Engineer: The target is an anti-sigma factor antagonist from an Actinomycetes bacterium, possibly just one domain of it, and the design is a 70-residue minibinder.

Target sequence: MEDFSLEIEDRGPSGALIVARGELSIMSAPGLAVEIGALVSRGVRRVVLDLGEVVFADSTGLGFLLNGLRRLSRVGGQLVLVVPPGHVHRVFEMTRLDGVFHLMDTRAQALGELGLAAVGAEG

Starting design: SESLADEYVKLVKELLEAENAEDAIFNFAKGLDKFLKKYLFDPSEEEKKEFLKEMQEKLRKEIEKVRAAQ

Here is the predicted structure of the unmutated complex.
Amino acid sequence: MEDFSLEIEDRGPSGALIVARGELSIMSAPGLAVEIGALVSRGVRRVVLDLGEVVFADSTGLGFLLNGLRRLSRVGGQLVLVVPPGHVHRVFEMTRLDGVFHLMDTRAQALGELGLAAVGAEG
Amino acid sequence: SESLADEYVKLVKELLEAENAEDAIFNFAKGLDKFLKKYLFDPSEEEKKEFLKEMQEKLRKEIEKVRAAQ
């Protein structure tokens, strides 16, 4: 059984990288909402959420991901998800949320898309 | 008449536009569970394929509207 975890990397005053691991569900996804809320409150507007080590997402977890998109959209921000090929990517396809979110296969692609690659190189 | 695909697309839109996310998240989760349960119990693979294609097109159109309003 894998525990859920979030790691946050600052990518300048307006950017951030969130790395999630484990299962995204009712037990874990509120923590993601708290972290996105905190980032938005301090002016972050460009967020990469890396789901590459998320092994499972249920309906509630997907709902919280949509809320993350909602939060950033309301402040004119952007959210890019890292979802490599695999079983979680198939969940996005099956629910057709691959057409709702901006998905990329790798962290490097997502960071490049939002102009965050060079900002986060130091730490 | 309103289909299950229409209902699901509406839940996505309502969550993205919600003033209060808490109820919208749980309404979405319940609606997605209902959608997935129906999808798993429908007998025809061709009916599932057509339903998913219809849903994909409707979702794309609604998201474009939401993005344009931003």

How does the binder sit?

Analyst: Every structure and binding outcome here is computed, not measured. The binder lays three helices against a mostly helical site. Its V12, L15, L16, I25 and F28 cover the target surface from L62 to R70, and its first loop hydrogen-bonds to target R70 and R74. Binder D33 bonds to target S59, Y8 bonds to the backbone of target T95, and helix 3 runs along target R96 and V100.

Engineer: The first variant has F26→H, D33→N and Y39→F, all in binder helix 2. F26 touches target I26, D33 bonds to target S59, and Y39 touches target M94. Would these strengthen the grip?

Analyst: No, predicted binding stays roughly where it was, so the start remains the running best. H26 has no steady contact, and binder L52 loses its backbone bond to target R96. N33 and F39 keep their predecessors' partners, probably because their shapes change so little.

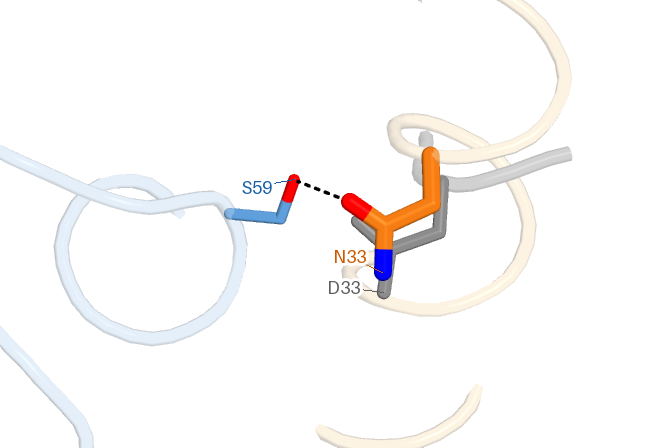
D33→N beside target S59, with the old side chain gray, the new one orange and target residues blue. In every panel, a dashed line is a polar contact in that particular model; a bond that most other predictions lack is treated as absent in the text.

Engineer: Next are A18→G, E19→D and L59→A. In the loop, A18's backbone bonds to target R70 and R74, while E19 bonds to R70 and forms a salt bridge with R74. L59, in helix 3, rests on target R96 and V100. Is affinity enhanced?

Analyst: No, predicted affinity is greatly diminished, and no reliable bound arrangement emerges. Glycine may loosen the loop, aspartate shortens its reach, and alanine removes nonpolar bulk, but their effects can't be separated.

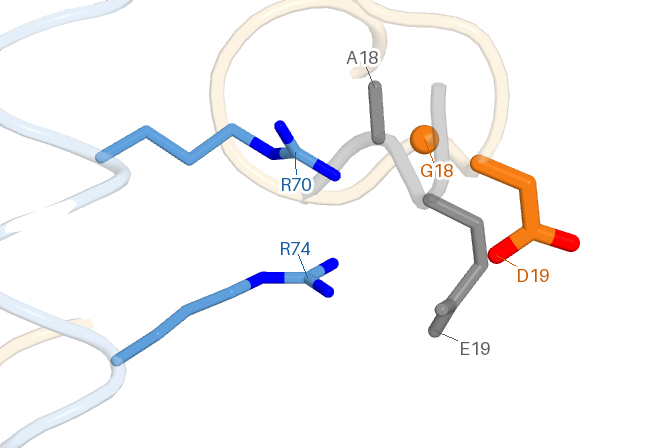
A18→G and E19→D with target R70 and R74.

Engineer: Predict the outcome of L16→I, L52→P and M55→F. L16, in helix 1, lies against target L69 and R70. In helix 3, L52 touches and bonds to target R96, and M55 touches target T95 and R96.

Analyst: Complex formation is predicted to be strongly disfavoured, with no dependable placement. Proline inside a helix is a natural suspect, since it breaks backbone hydrogen bonding, though either other substitution could fit poorly too.

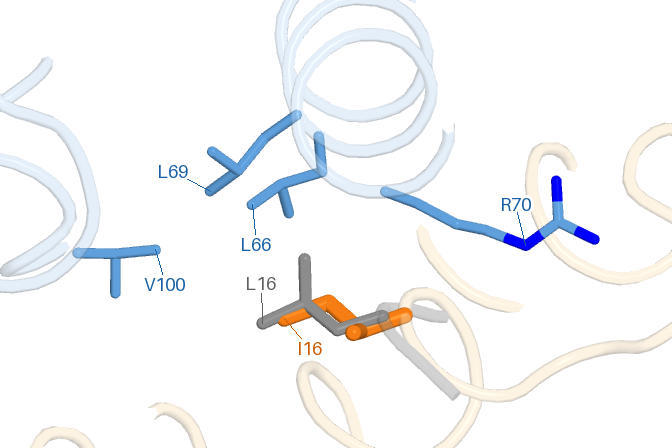
L16→I among target L66, L69, R70 and V100.

Engineer: A5, early in helix 1, has no steady target contact. Does A5→E weaken or strengthen binding?

Analyst: It weakens predicted binding. E5 finds no steady partner either, so the contacts don't explain it. Perhaps a small, helix-favouring residue suits the binder's own structure here.

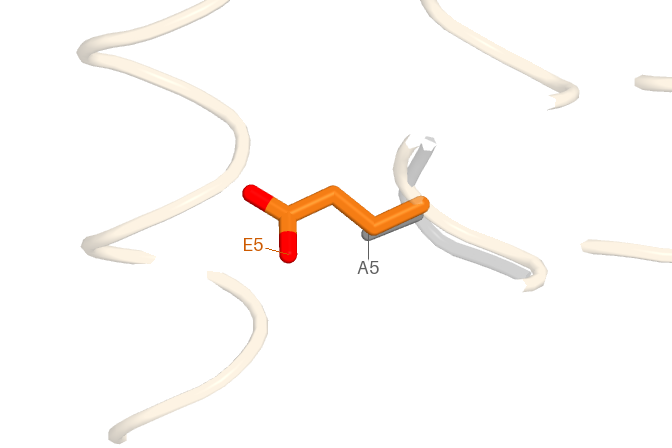
A5→E, with no target residue close enough to draw.

Engineer: Would M55→R tighten the grip? The methionine lies against target T95 and R96.

Analyst: No, the modelled grip weakens. R55 holds neither contact. Methionine can nestle against the nonpolar stem of target R96, whereas arginine probably brings an unwelcome like charge.

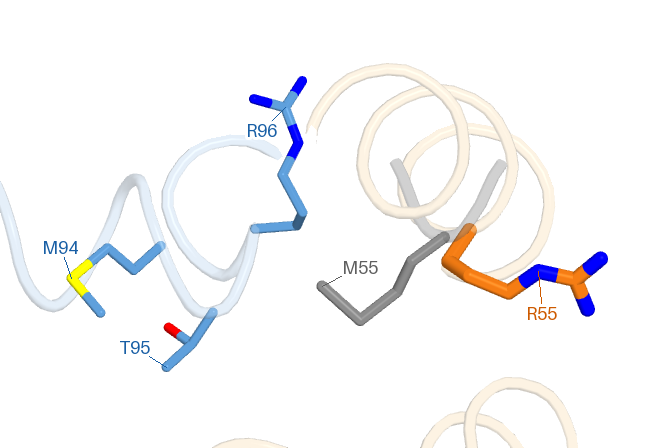
M55→R near target M94, T95 and R96.

Engineer: Now V12→I, K30→E and P43→A. V12, in helix 1, touches target L66. K30 in helix 2 and P43 in a loop have no steady target contacts. Does affinity rise over the running best?

Analyst: Yes, predicted affinity is enhanced, and all three are carried forward in the new running best. I12 keeps target L66 and reaches V100, while E30 and A43 stay off the interface. Binder L16 gains target L66, although binder Q56's contact and L52's backbone bond with target R96 disappear. Isoleucine may fill the nonpolar patch better, but the credit belongs to the set.

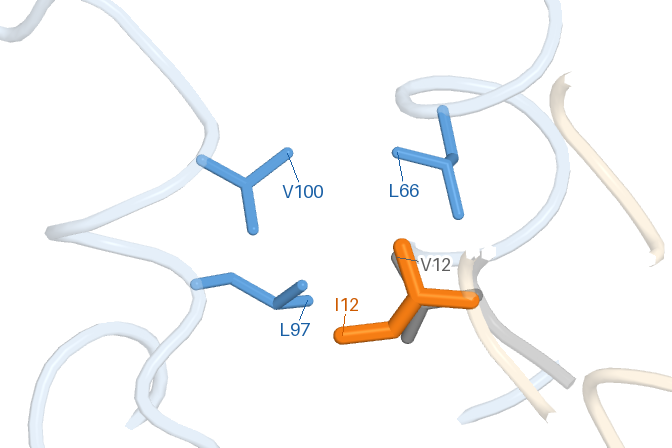
V12→I with target L66, L97 and V100.

Engineer: What do L15→F, N20→K and F28→Y do to complex formation? L15, in helix 1, covers target G63, L66 and N67. N20, in the loop, only grazes target R70. F28, in helix 2, covers target L62, G63 and L66.

Analyst: It is predicted to be strongly disfavoured, and the binder shifts. F15 has no steady contact, Y28 keeps only target L66, and K20 still just brushes R70. Binder Y8 slides from target T95 toward R96. Target G63 has no side chain and allows a close approach, so extra bulk over it may push the helices out of place.

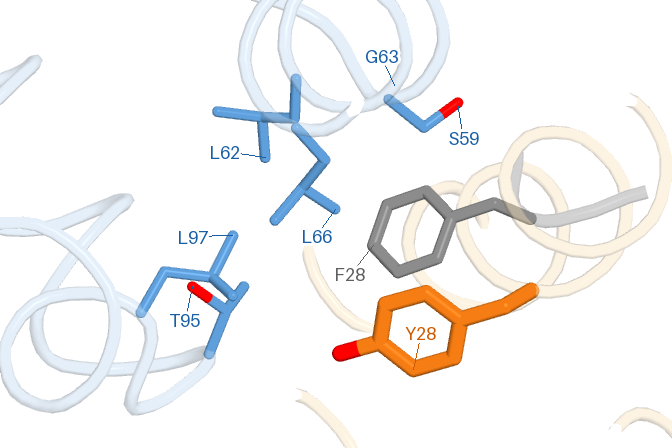
F28→Y amid target S59, L62, G63, L66, T95 and L97.

Engineer: Take F28→Q alone, replacing that ring over target L62, G63 and L66. Weaker or stronger?

Analyst: Much weaker in the prediction, with no trustworthy docking. Glutamine puts a polar amide where a broad hydrophobic face was, which suggests this patch needs nonpolar cover.

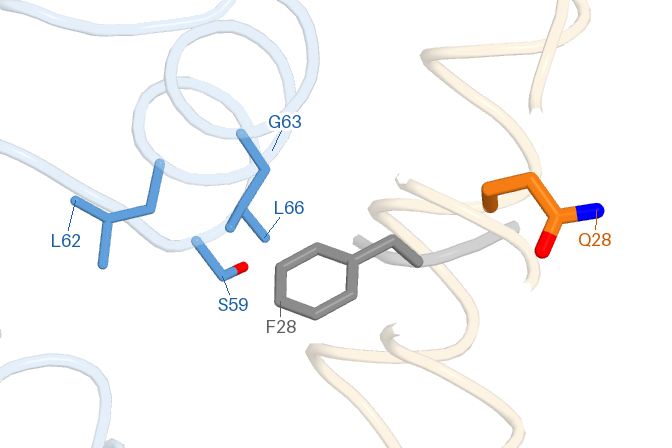
F28→Q with target S59, L62, G63 and L66.

Engineer: Would I12→F, L16→Q and A18→E strengthen the hold? I12 touches target L66 and V100, L16 touches target L66, L69 and R70, and A18's backbone bonds to target R70 and R74.

Analyst: No, the predicted hold is far weaker, and the binder has no well-defined position. Phenylalanine could crowd the patch, glutamine could leave the target's leucines poorly covered, and glutamate could disturb the loop. None is tested alone.

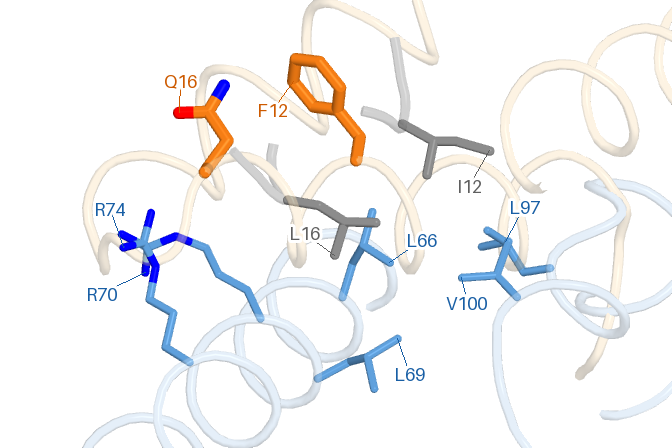
I12→F and L16→Q, laid onto the earlier design's pose, with target L66, L69, R70, R74, L97 and V100.

Engineer: E64, in helix 3, has no steady target contact. Does E64→A enhance affinity?

Analyst: No, predicted affinity is comparable, and the running best keeps E64. A64 makes no steady contact either, though binder I12 picks up target L97. The charge at 64 seems to matter little.

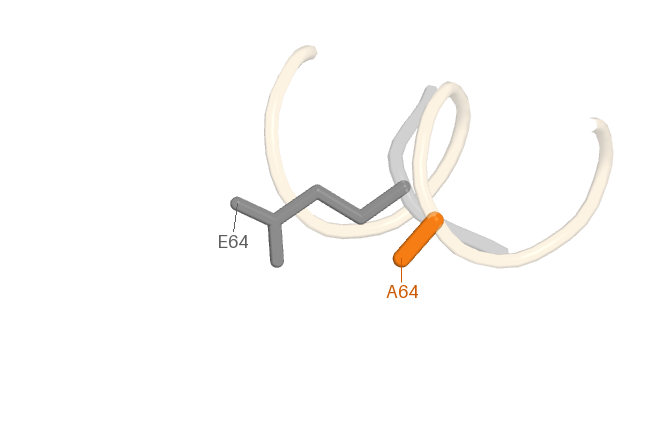
E64→A, with no target residue within drawing range.

Engineer: Predict the outcome of N20→W, A29→T and L52→Q. N20 skims target R70, A29 in helix 2 sits against target S59 and T60, and L52 rests on target R96.

Analyst: Complex formation is predicted to be heavily disfavoured, without a credible bound structure. Branched threonine may not fit alanine's close quarters, but the bulky tryptophan or the loss of leucine could equally be responsible.

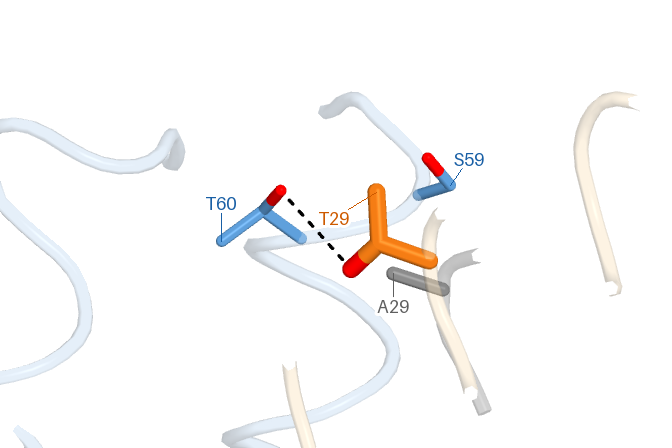
A29→T beside target S59 and T60.

Engineer: V9, in helix 1, has no steady target contact. Does V9→I weaken or strengthen binding?

Analyst: It greatly strengthens predicted binding, and this becomes the running best. I9 has no steady target contact itself. Binder I12 gains target L97, and binder L32 loses target T95. That L97 contact also appears with E64→A, without benefit, so the contacts don't account for the gain. The extra carbon may improve packing within the binder.

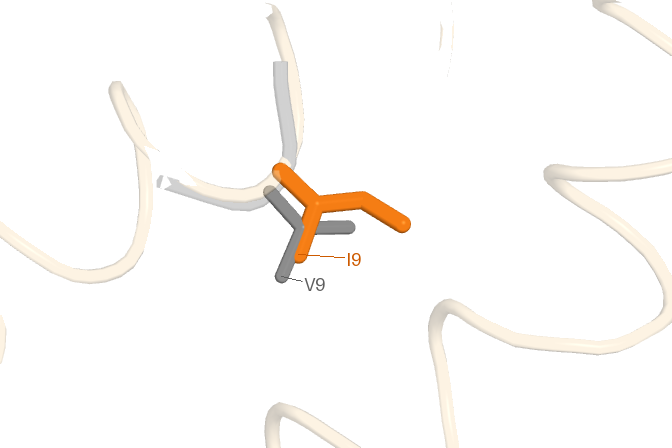
V9→I, with no target residue near enough to show.

Engineer: With I9 in place, would A5→E strengthen the grip? The alanine still has no steady target partner.

Analyst: No, the predicted grip is much weaker. E5 now forms a salt bridge with target R96, and binder Y39 and F51 touch target M94. However, binder M55 loses target R96, A29 loses target T60, and E17 loses a backbone bond to target R74. The salt bridge evidently doesn't offset whatever glutamate disturbs here.

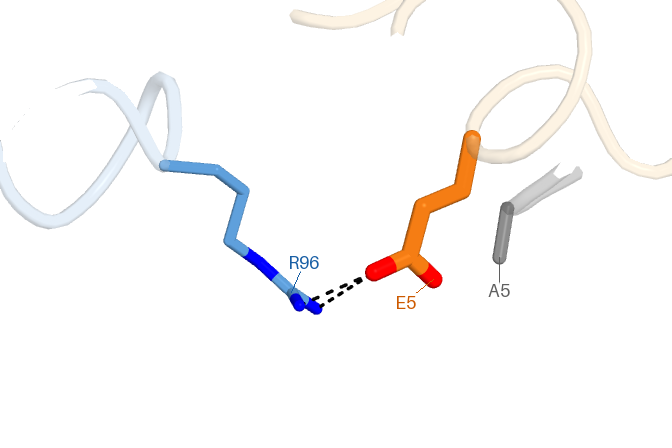
A5→E with target R96.

Engineer: Consider A5→E with E19→P and L52→Y. A5 is off the interface, E19 bonds to target R70 and pairs with R74, and L52 touches target R96. Is affinity enhanced?

Analyst: No, it is predicted to fall sharply, and no convincing complex forms. Proline cannot make the salt bridge, and tyrosine may crowd helix 3. Since A5→E is costly by itself, neither can be singled out.

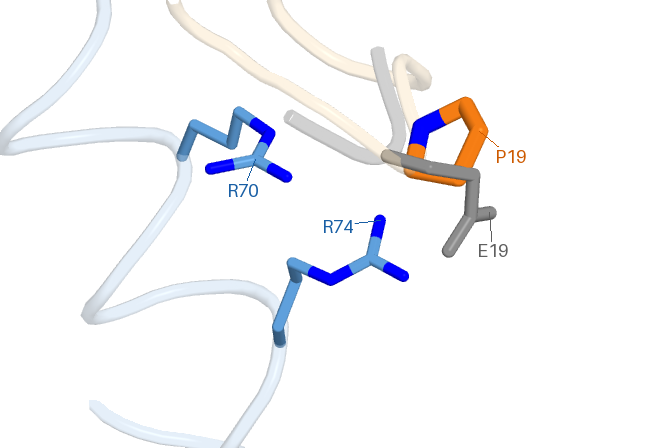
E19→P with target R70 and R74.

Engineer: In the running best, F26 touches target I26 and F64. How does F26→Y affect complex formation?

Analyst: It is predicted to be essentially unaffected, so F26 stays. Y26 keeps both contacts. Together with the earlier histidine variant, that suggests a forgiving position with room for a polar group.

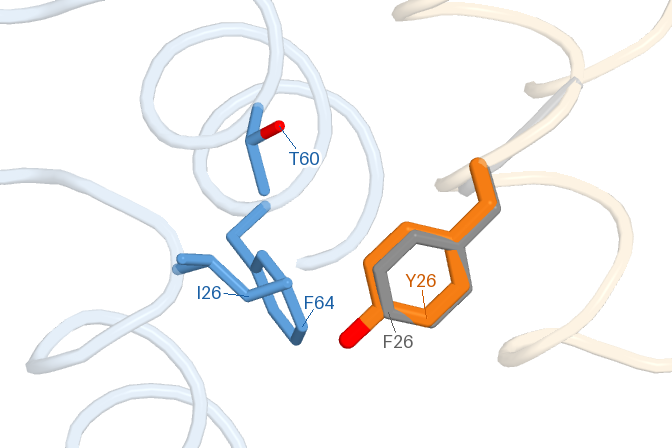
F26→Y near target I26, T60 and F64.

Engineer: D33 hydrogen-bonds to target S59. Does D33→S weaken or strengthen binding?

Analyst: It weakens predicted binding considerably. Yet S33 still bonds to target S59, and binder A29 adds a backbone bond to it, so the contacts offer no clear explanation. Asparagine is tolerated in the first variant, hinting that reach or shape matters more than charge.

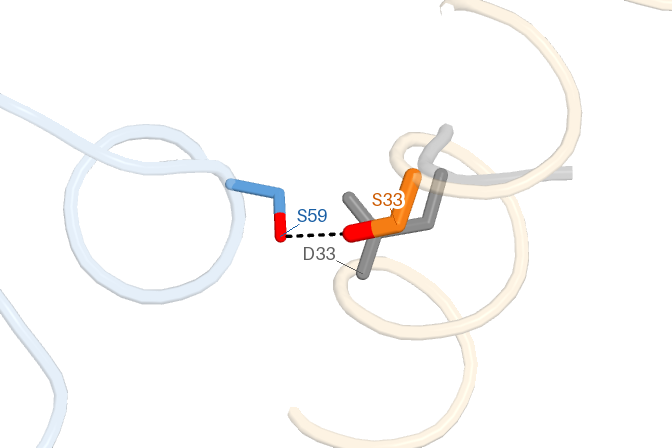
D33→S beside target S59.

Engineer: Would L32→D improve the grip? This helix 2 leucine now rests on target S59.

Analyst: No, the modelled grip is far weaker, with no reliable binding position. The leucine also touches target L62 and T95 in the starting design, so aspartate probably buries a charge in largely nonpolar surroundings.

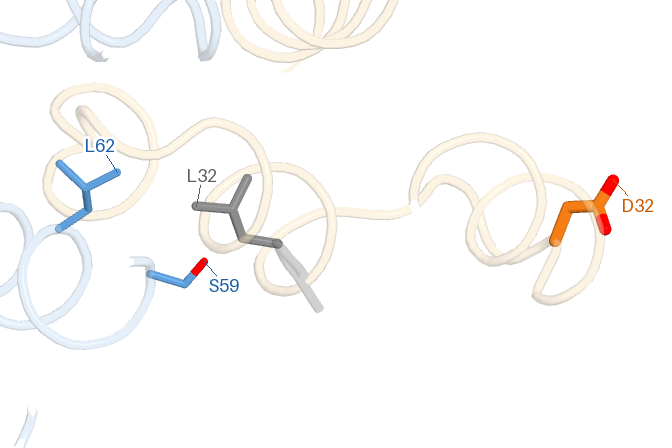
L32→D, laid onto the earlier design's pose, with target S59 and L62.

Engineer: Next come A5→E, E19→P and D42→G. Neither A5 nor D42, in helix 2, steadily touches the target, while E19 engages target R70 and R74. Is affinity higher than the running best's?

Analyst: No, predicted affinity is greatly diminished. P19 keeps the backbone bond to target R70 but loses the R74 salt bridge, and E5 and G42 have no steady partners. Binder A21 gains target N67 and L32 regains T95, while binder L59 loses target G99. The missing salt bridge may contribute, though A5→E alone could explain the drop.

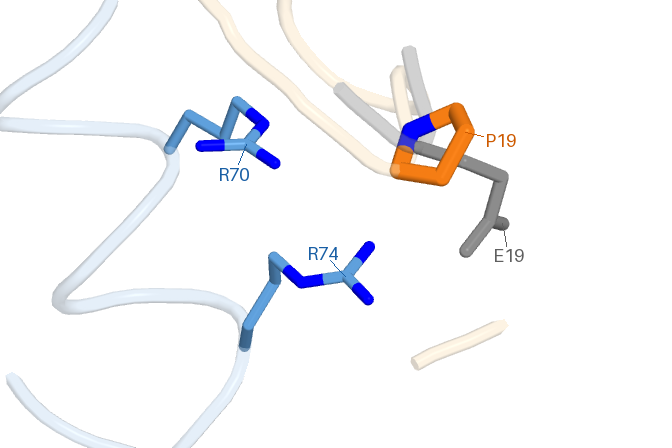
E19→P alongside target R70 and R74.

Engineer: Predict the outcome of L59→R. The leucine covers target R96, G99 and V100.

Analyst: Complex formation is predicted to be strongly disfavoured, and the binder finds no dependable seat. Arginine likely spoils the nonpolar fit on target V100 while bringing positive charge near target R96.

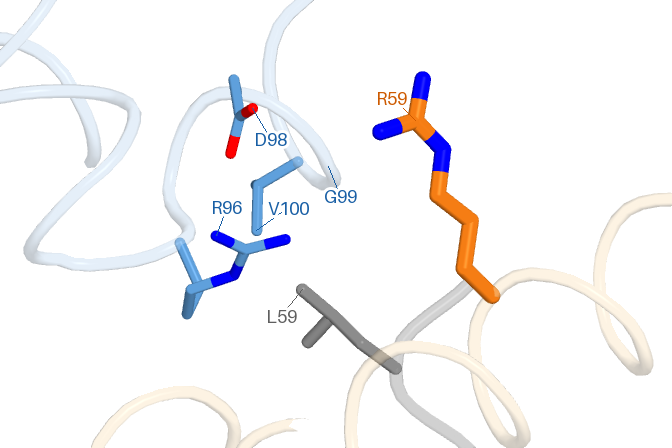
L59→R, laid onto the earlier design's pose, with target R96, D98, G99 and V100.

Engineer: Which design comes out best overall?

Analyst: The one carrying V9→I, V12→I, K30→E and P43→A. It is predicted to bind far better than the start, with a confidently modelled interface.

Final design: SESLADEYIKLIKELLEAENAEDAIFNFAEGLDKFLKKYLFDASEEEKKEFLKEMQEKLRKEIEKVRAAQ

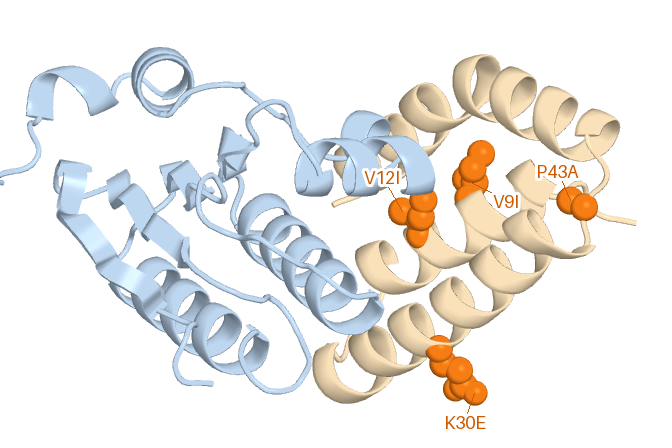
The whole final complex, with the target pale blue, the binder pale orange and side chains that differ from the start as orange spheres.

Engineer: So what does this target want from a binder?

Analyst: The predictions favor closely fitted nonpolar cover. Binder L15, L16, I25 and F28 span the target surface around G63 and L66, with A29 and L32 beside target S59. Binder I12 meets target L97 and V100, while M55 and L59 lie along target R96. Single substitutions support hydrophobic side chains at binder 28, 32, 55 and 59. The evidence for 12, 15, 16 and 29 comes only from combinations, and 25 is untested.

Around that core, the favored design keeps binder Y8 bonded to target T95, and the loop with A18 and E19 bonded to target R70 and R74. Binder 33 seems to need aspartate or perhaps asparagine facing target S59, while 26 accepts phenylalanine or tyrosine. Positions without steady target contact matter too, with isoleucine favored at binder 9 and alanine at 5.

The predictions argue against glutamine at binder 28, aspartate at 32, arginine at 55 or 59, serine at 33 and glutamate at 5, even when that glutamate makes a new salt bridge.